# Side-chain replacements in a minibinder against an Actinomadura peptidase M15B protein

The target is the peptidase M15B domain-containing protein from Actinomadura.

Target sequence: MRLRHHLAEDVLRGSGIRWRSTGRCSDRTITSCTSFENVRWGTIKGLVGFAESSGCEITVTGGTERGHASGPFSHWKGYKLDISPSACVDRAIKRYPSAGVRSDGARLYRSPDGTLFAREKDHWDITFR

Starting binder sequence: QSVVEALELFLRVFNRVKKKNKDVTDHRELFELILKEFLAELKKQNGSDSDKEVERYIKIARELFEDLLAQQ

Predicted structure:
């Protein structure tokens, strides 16, 4: 099941999750926007589940907008969300088993349900199965 | 009760009511049938929800209903 942006936004907001855009927009076709258009329901549920289990304040900074790497489990295809790092988020993710280091140097962690967390320069890139 | 749980309840009610009422083609009438049963089940699970929380669930349920119809 795929969501329209406004429904996904309302679910996130109703769960206490915030989002930001460098461009202050949600147009999926603009790289500086943050969009949830065509995001998977499983991806949204996964983030809400992480917010609940960690107890951390969560800010989404990347969704389904253009400007991310292509692939079968990409941002564009609604499998990935980017969130801001914080002491709370970093601590919660690092309790998961290490899943090695990606070729670009990003450290990887995998939760028991198979969610993959990649630590990139300015955010966590999260892939929801 | 969380927003996620409320929406998953709405999806179950949507599928059940739509199957039971295949002859209802008016989307407004269909939504009212689904919403009535959804609110009744929500009340059984948590009868102490505030009016503001119930109002929020109705808004989100309507958005989900519209999205589900647009995907058909």
């Amino acid at each position: 099941m795929r969501l329209r942006h406004h429904l996904a936004e309302d679910v996130l907001r109703g769960s206490g999750i915030r989002w930001r855009s460098t461009g202050r927009c949600s147009d999926r076709t603009i790289t500086s926007c943050t969009s949830f258009e065509n995001v998977r329901w499983g991806t949204i549920k996964g983030l809400v589940g992480f917010a609940e289990s960690s107890g951390c304040e969560i800010t989404v900074t990347g969704g389904t907008e253009r400007g991310h790497a292509s692939g079968p489990f990409s941002h564009w295809k609604g499998y990935k969300l980017d969130i801001s790092p914080s002491a709370c988020v970093d601590r919660a993710i690092k309790r998961y088993p290490s899943a090695g280091v990606r070729s670009d140097g990003a450290r990887l962690y995998r939760s028991p349900d198979g969610t993959l967390f990649a630590r990139e320069k300015d955010h966590w890139d999260i892939t929801f199965r | 009760q969380s927003v996620v749980e409320a929406l998953e309840l709405f999806l179950r009610v949507f599928n059940r009511v739509k199957k039971k009422n295949k002859d209802v083609t008016d989307h407004r009438e269909l939504f009212e049938l689904i919403l009535k049963e959804f609110l009744a089940e929500l009340k059984k699970q948590n009868g102490s929800d505030s009016d503001k929380e119930v109002e929020r669930y109705i808004k989100i349920a309507r958005e989900l209903f519209e999205d589900l119809l647009a995907q058909q």

Every structure and outcome here comes from prediction, not from measurement.

## Mutant 1: E63Q

E63Q, in the binder's third helix, ranks far lower than the starting design. Binder Glu63 lies near target Asp10, so a neutral amide might seem a sensible way to relieve repulsion. Yet the mutant cannot be placed reliably on the target, and the original contacts do not explain why. The starting sequence remains the working design.

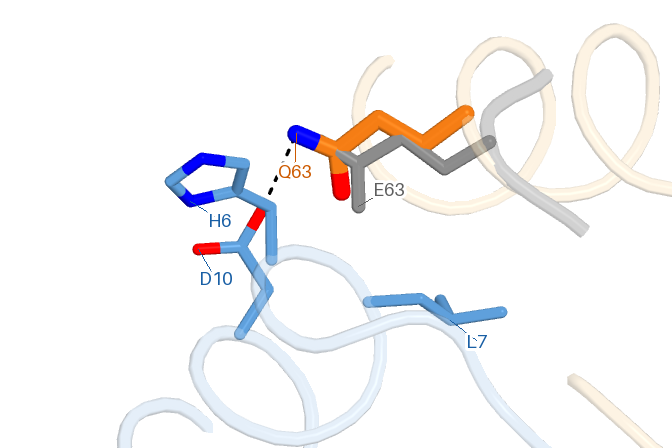
E63Q beside target His6, Leu7 and Asp10, with the old side chain gray, the new one orange and target residues blue. Dashes in these pictures mark polar contacts in a single prediction; the discussion ignores those that don't recur across predictions.

## Mutant 2: D67W

The replacement D67W brings a large predicted loss. Binder Asp67, a turn further along helix 3, rests against target Arg4. The bulky indole may not fit there, although the mutant's position is too uncertain to show a clash.

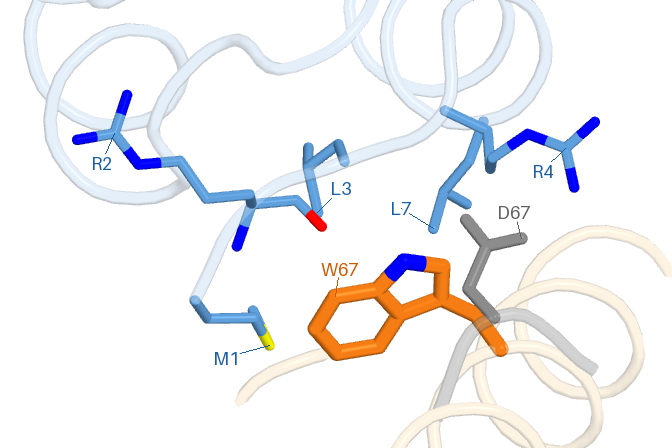
D67W with target Met1, Arg2, Leu3, Arg4 and Leu7.

## Mutant 3: V3M and L11N

Together, V3M and L11N are expected to reduce affinity. In helix 1, binder Val3 sits against target Val11 and Gly14, while binder Leu11 meets target Met1. No dependable arrangement emerges for the mutant. Lengthening one nonpolar side chain or making the other polar could each spoil the fit.

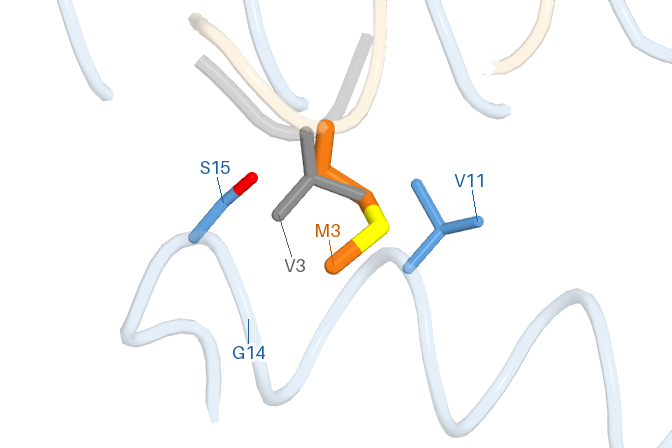
V3M near target Val11, Gly14 and Ser15.

## Mutant 4: E63D

With E63D, the binder ranks lower. Aspartate keeps the negative charge that sat near target Asp10 but is one methylene shorter, and the binding geometry becomes uncertain. Charge alone apparently does not account for the preference for glutamate.

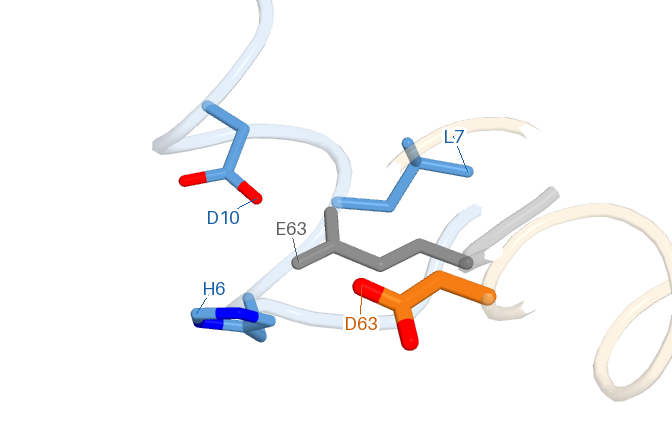
E63D beside target His6, Leu7 and Asp10.

## Mutant 5: K59R and D67E

Pairing K59R with D67E gives a predicted loss. Both helix 3 replacements conserve charge while enlarging the side chain. Binder Lys59 starts near the similarly charged target Arg13, and binder Asp67 against target Arg4. The new contacts are unresolved, and neither replacement can be singled out.

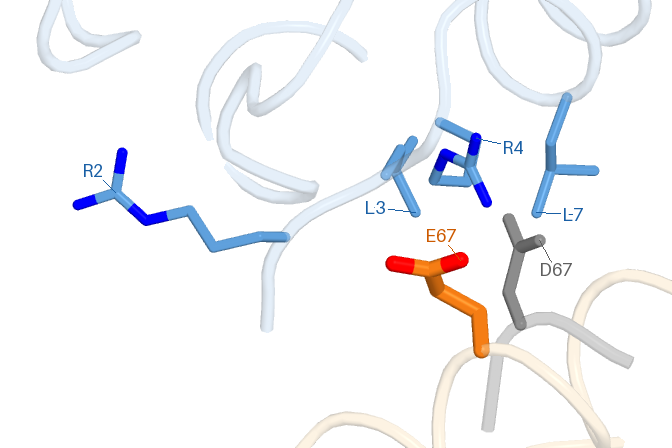
D67E with target Arg2, Leu3, Arg4 and Leu7.

## Mutant 6: E8Y and E63Q

The mutant carrying E8Y and E63Q ranks far lower. Binder Glu8, in helix 1, lies against target Trp41 and forms a salt bridge with target Lys45, which neutral tyrosine cannot reproduce. However, the modelled complex is unreliable, and E63Q already causes a large loss alone, so tyrosine's own effect is unknown.

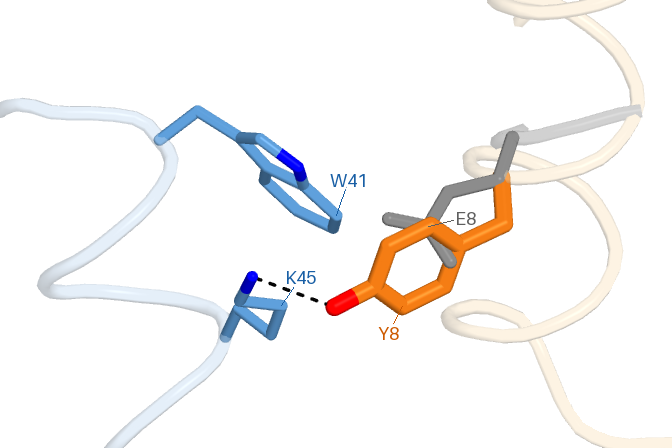
E8Y beside target Trp41 and Lys45.

## Mutant 7: L11N and E63N

L11N with E63N is expected to reduce affinity greatly. Short polar amides replace the leucine that touches target Met1 and the glutamate near target Asp10, leaving no trustworthy placement. Losing nonpolar contact could contribute, but every replacement of binder Glu63 so far also accompanies a loss.

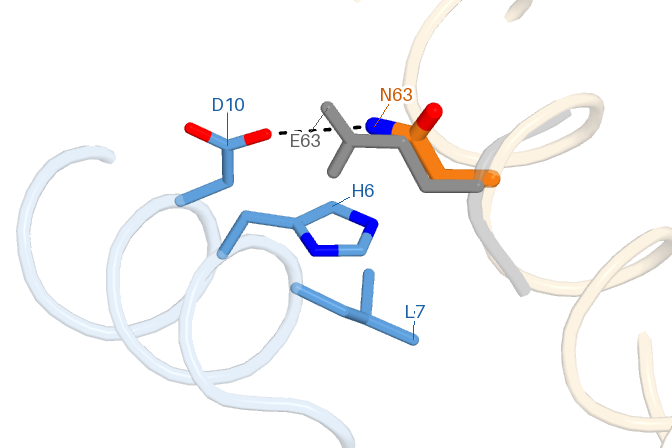
E63N near target His6, Leu7 and Asp10.

## Mutant 8: E8Q and E63Q

A large predicted loss follows E8Q and E63Q. Glutamine roughly preserves the shape of binder Glu8 but lacks the charge to pair with target Lys45. The new contacts cannot be established, and E63Q could again account for the result by itself.

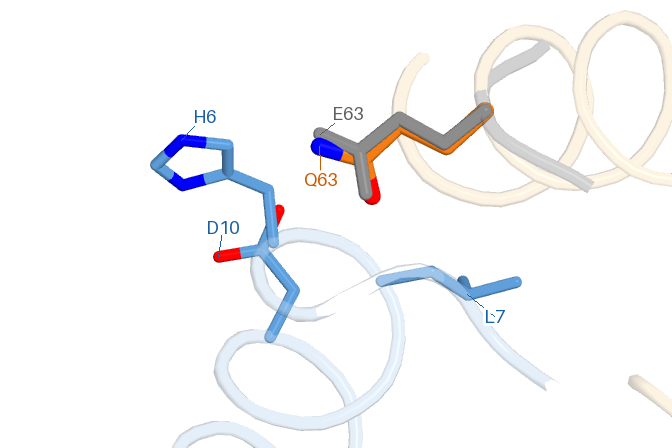
E63Q with target His6, Leu7 and Asp10, the mutant superimposed on the earlier design's pose.

## Mutant 9: E8D and K59S

Combining E8D and K59S ranks far lower. A shorter acid at binder position 8 may struggle to reach target Lys45, while serine at 59 removes a positive charge near target Arg13. A weakened salt bridge is plausible, but the replacements are not separated and the mutant's placement is doubtful.

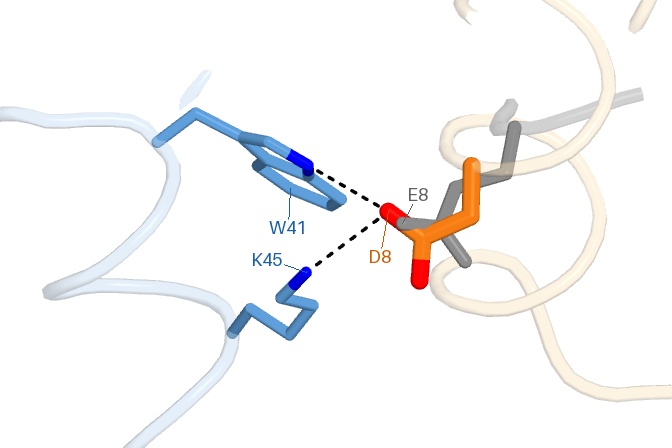
E8D beside target Trp41 and Lys45.

## Mutant 10: D67N

D67N is expected to enhance affinity greatly. Where aspartate simply rests against target Arg4, binder Asn67 hydrogen-bonds to the backbone of target Arg2 and Arg4 and touches target Leu7. Elsewhere, binder Leu68 gains contact with target Met1, while binder Arg56 loses its hydrogen bond to the backbone of target Gly14.

Asparagine is about the size of aspartate, but its amide can donate as well as accept hydrogen bonds. That probably suits this exposed loop backbone in a way that the acids and bulky tryptophan cannot. This mutant becomes the working design.

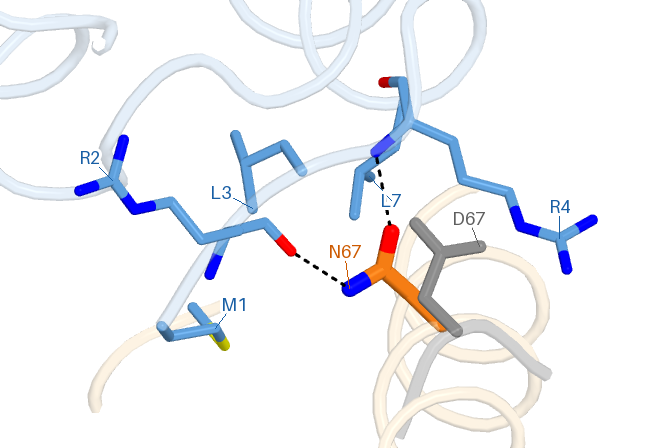
D67N with target Met1, Arg2, Leu3, Arg4 and Leu7.

## Mutant 11: E63D and N67V

Against the new working design, E63D with N67V produces a large predicted loss. Before the change, binder Glu63 hydrogen-bonds to target His6, a reach that aspartate may lack. Valine's side chain cannot make the hydrogen bonds that binder Asn67 offers the target backbone. Either could matter, and the mutant has no well-defined binding arrangement.

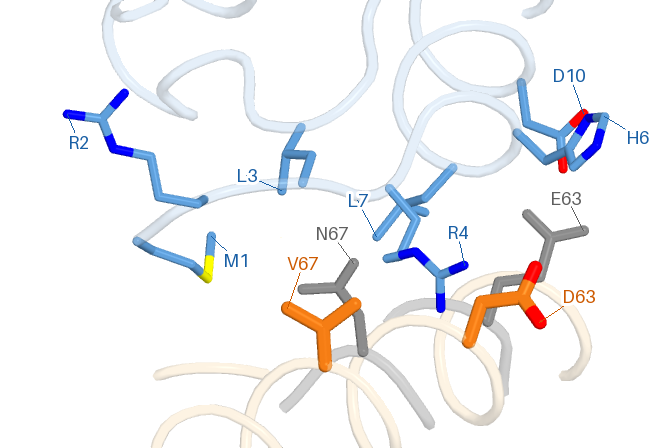
N67V and E63D with target Met1, Arg2, Leu3, Arg4, His6, Leu7 and Asp10.

## Mutant 12: K59L and L68M

K59L and L68M leave predicted affinity essentially unchanged. Binder Lys59 only grazes target Asp10, and leucine there makes no lasting contact. Binder Met68 meets target Met1 more lightly than Leu68 does, while binder Glu8 gains packing against target Lys45. These helix 3 positions may be tolerant, or the effects may cancel. Neither replacement is carried forward.

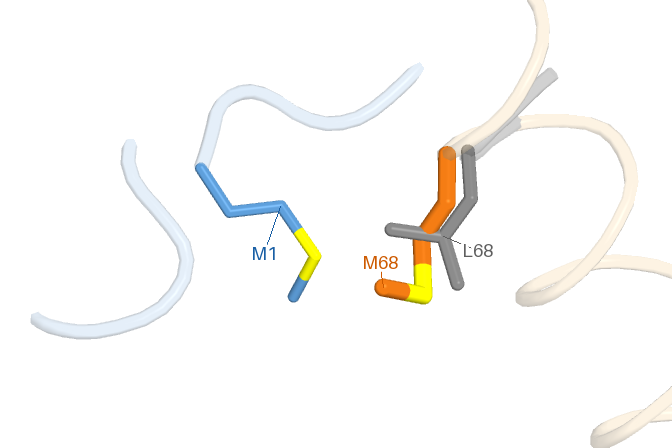
L68M beside target Met1.

## Mutant 13: D23E and I60L

With D23E and I60L, the binder ranks higher. Binder position 23 lies in a loop and has no persistent target contact with either acid. In helix 3, binder Leu60 lies against target Asp10, just as Ile60 does. Leucine's different branching may improve the fit or favor the helix, but the contacts do not explain the gain or assign it to either replacement. Both enter the working design.

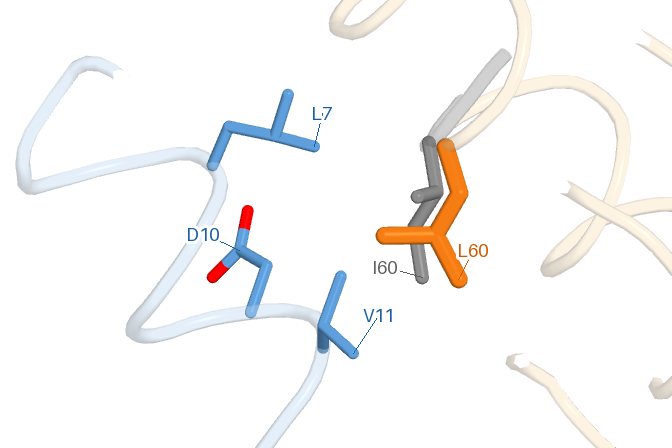
I60L near target Leu7, Asp10 and Val11.

## Mutant 14: V4P and E63Q

V4P together with E63Q is expected to reduce affinity. Binder Val4, in helix 1, nestles against target Trp41, Lys45 and Val48, and proline keeps all but the Lys45 contact. Binder Gln63 now hydrogen-bonds to target Asp10, replacing a close approach of like charges. Despite that attractive local change, the pair is not retained.

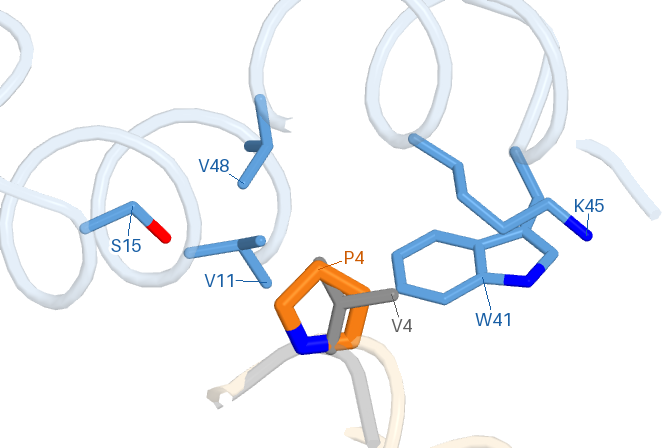
V4P with target Val11, Ser15, Trp41, Lys45 and Val48.

## Mutant 15: V4P

On its own, V4P ranks far lower than the working design. Binder Pro4 again touches target Trp41 and Val48 but loses Lys45. Proline also lacks a backbone NH and may distort the start of helix 1. The milder loss in the previous mutant suggests that the effect of E63Q depends on the surrounding sequence.

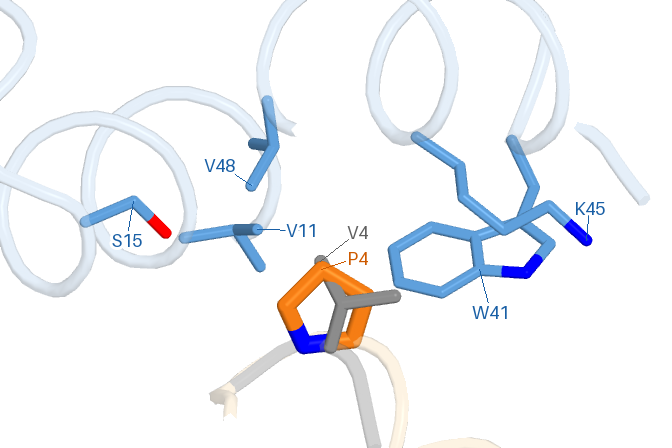
V4P beside target Val11, Ser15, Trp41, Lys45 and Val48.

## Mutant 16: V4P and S50T

V4P with S50T yields a predicted loss. Binder Pro4 shows the same reduced contacts, and binder loop position 50 makes no stable contact as serine or threonine. The loss is smaller than with V4P alone, which the contacts do not explain. The working design stays as it is.

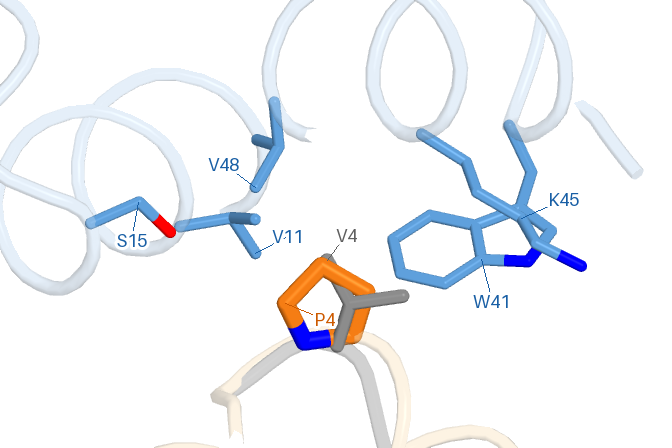
V4P near target Val11, Ser15, Trp41, Lys45 and Val48.

## The design with D23E, I60L and D67N

The best design overall is mutant 13, which carries D23E, I60L and D67N. It ranks far higher than the start, and its interface is predicted with confidence.

Final binder sequence: QSVVEALELFLRVFNRVKKKNKEVTDHRELFELILKEFLAELKKQNGSDSDKEVERYIKLARELFENLLAQQ

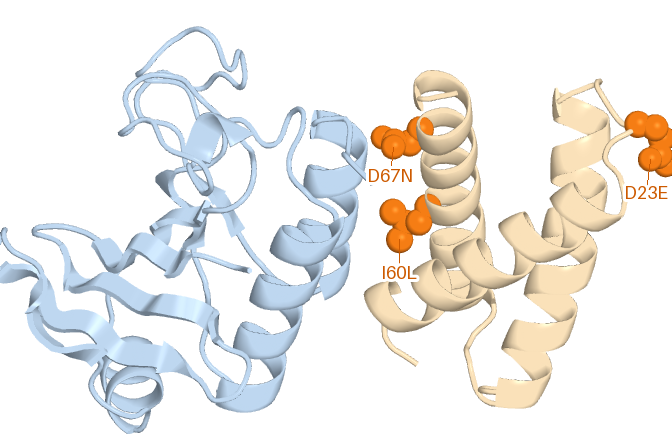
The whole final complex, with the target pale blue, the binder pale orange and the side chains from D23E, I60L and D67N as orange spheres.

## What this target wants from a binder

The predictions most clearly favor a small neutral amide at binder position 67, where asparagine hydrogen-bonds to the backbone of target Arg2 and Arg4. Binder Gln71 also bonds to the Arg2 backbone. Nonpolar side chains surround these contacts: binder Leu11, Leu64 and Leu68 meet target Met1, and Leu64 also reaches target Leu7. Binder Leu60 lies against target Asp10, although its benefit is seen only together with D23E.

On helix 1, the favored design places binder Val3 against target Val11 and Gly14, binder Val4 against target Trp41, Lys45 and Val48, and binder Leu7 against target Trp41. Binder Glu8 adds a hydrogen bond to target Trp41 and a salt bridge to target Lys45. A long acid therefore looks worth keeping there, though all its replacements come in pairs.

The predictions disfavor proline at binder position 4 and tryptophan or aspartate at 67, where glutamate and valine also accompany losses in paired replacements. They generally favor keeping binder Glu63 despite its closeness to target Asp10, since neutralizing or shortening it in the starting design is expected to reduce affinity.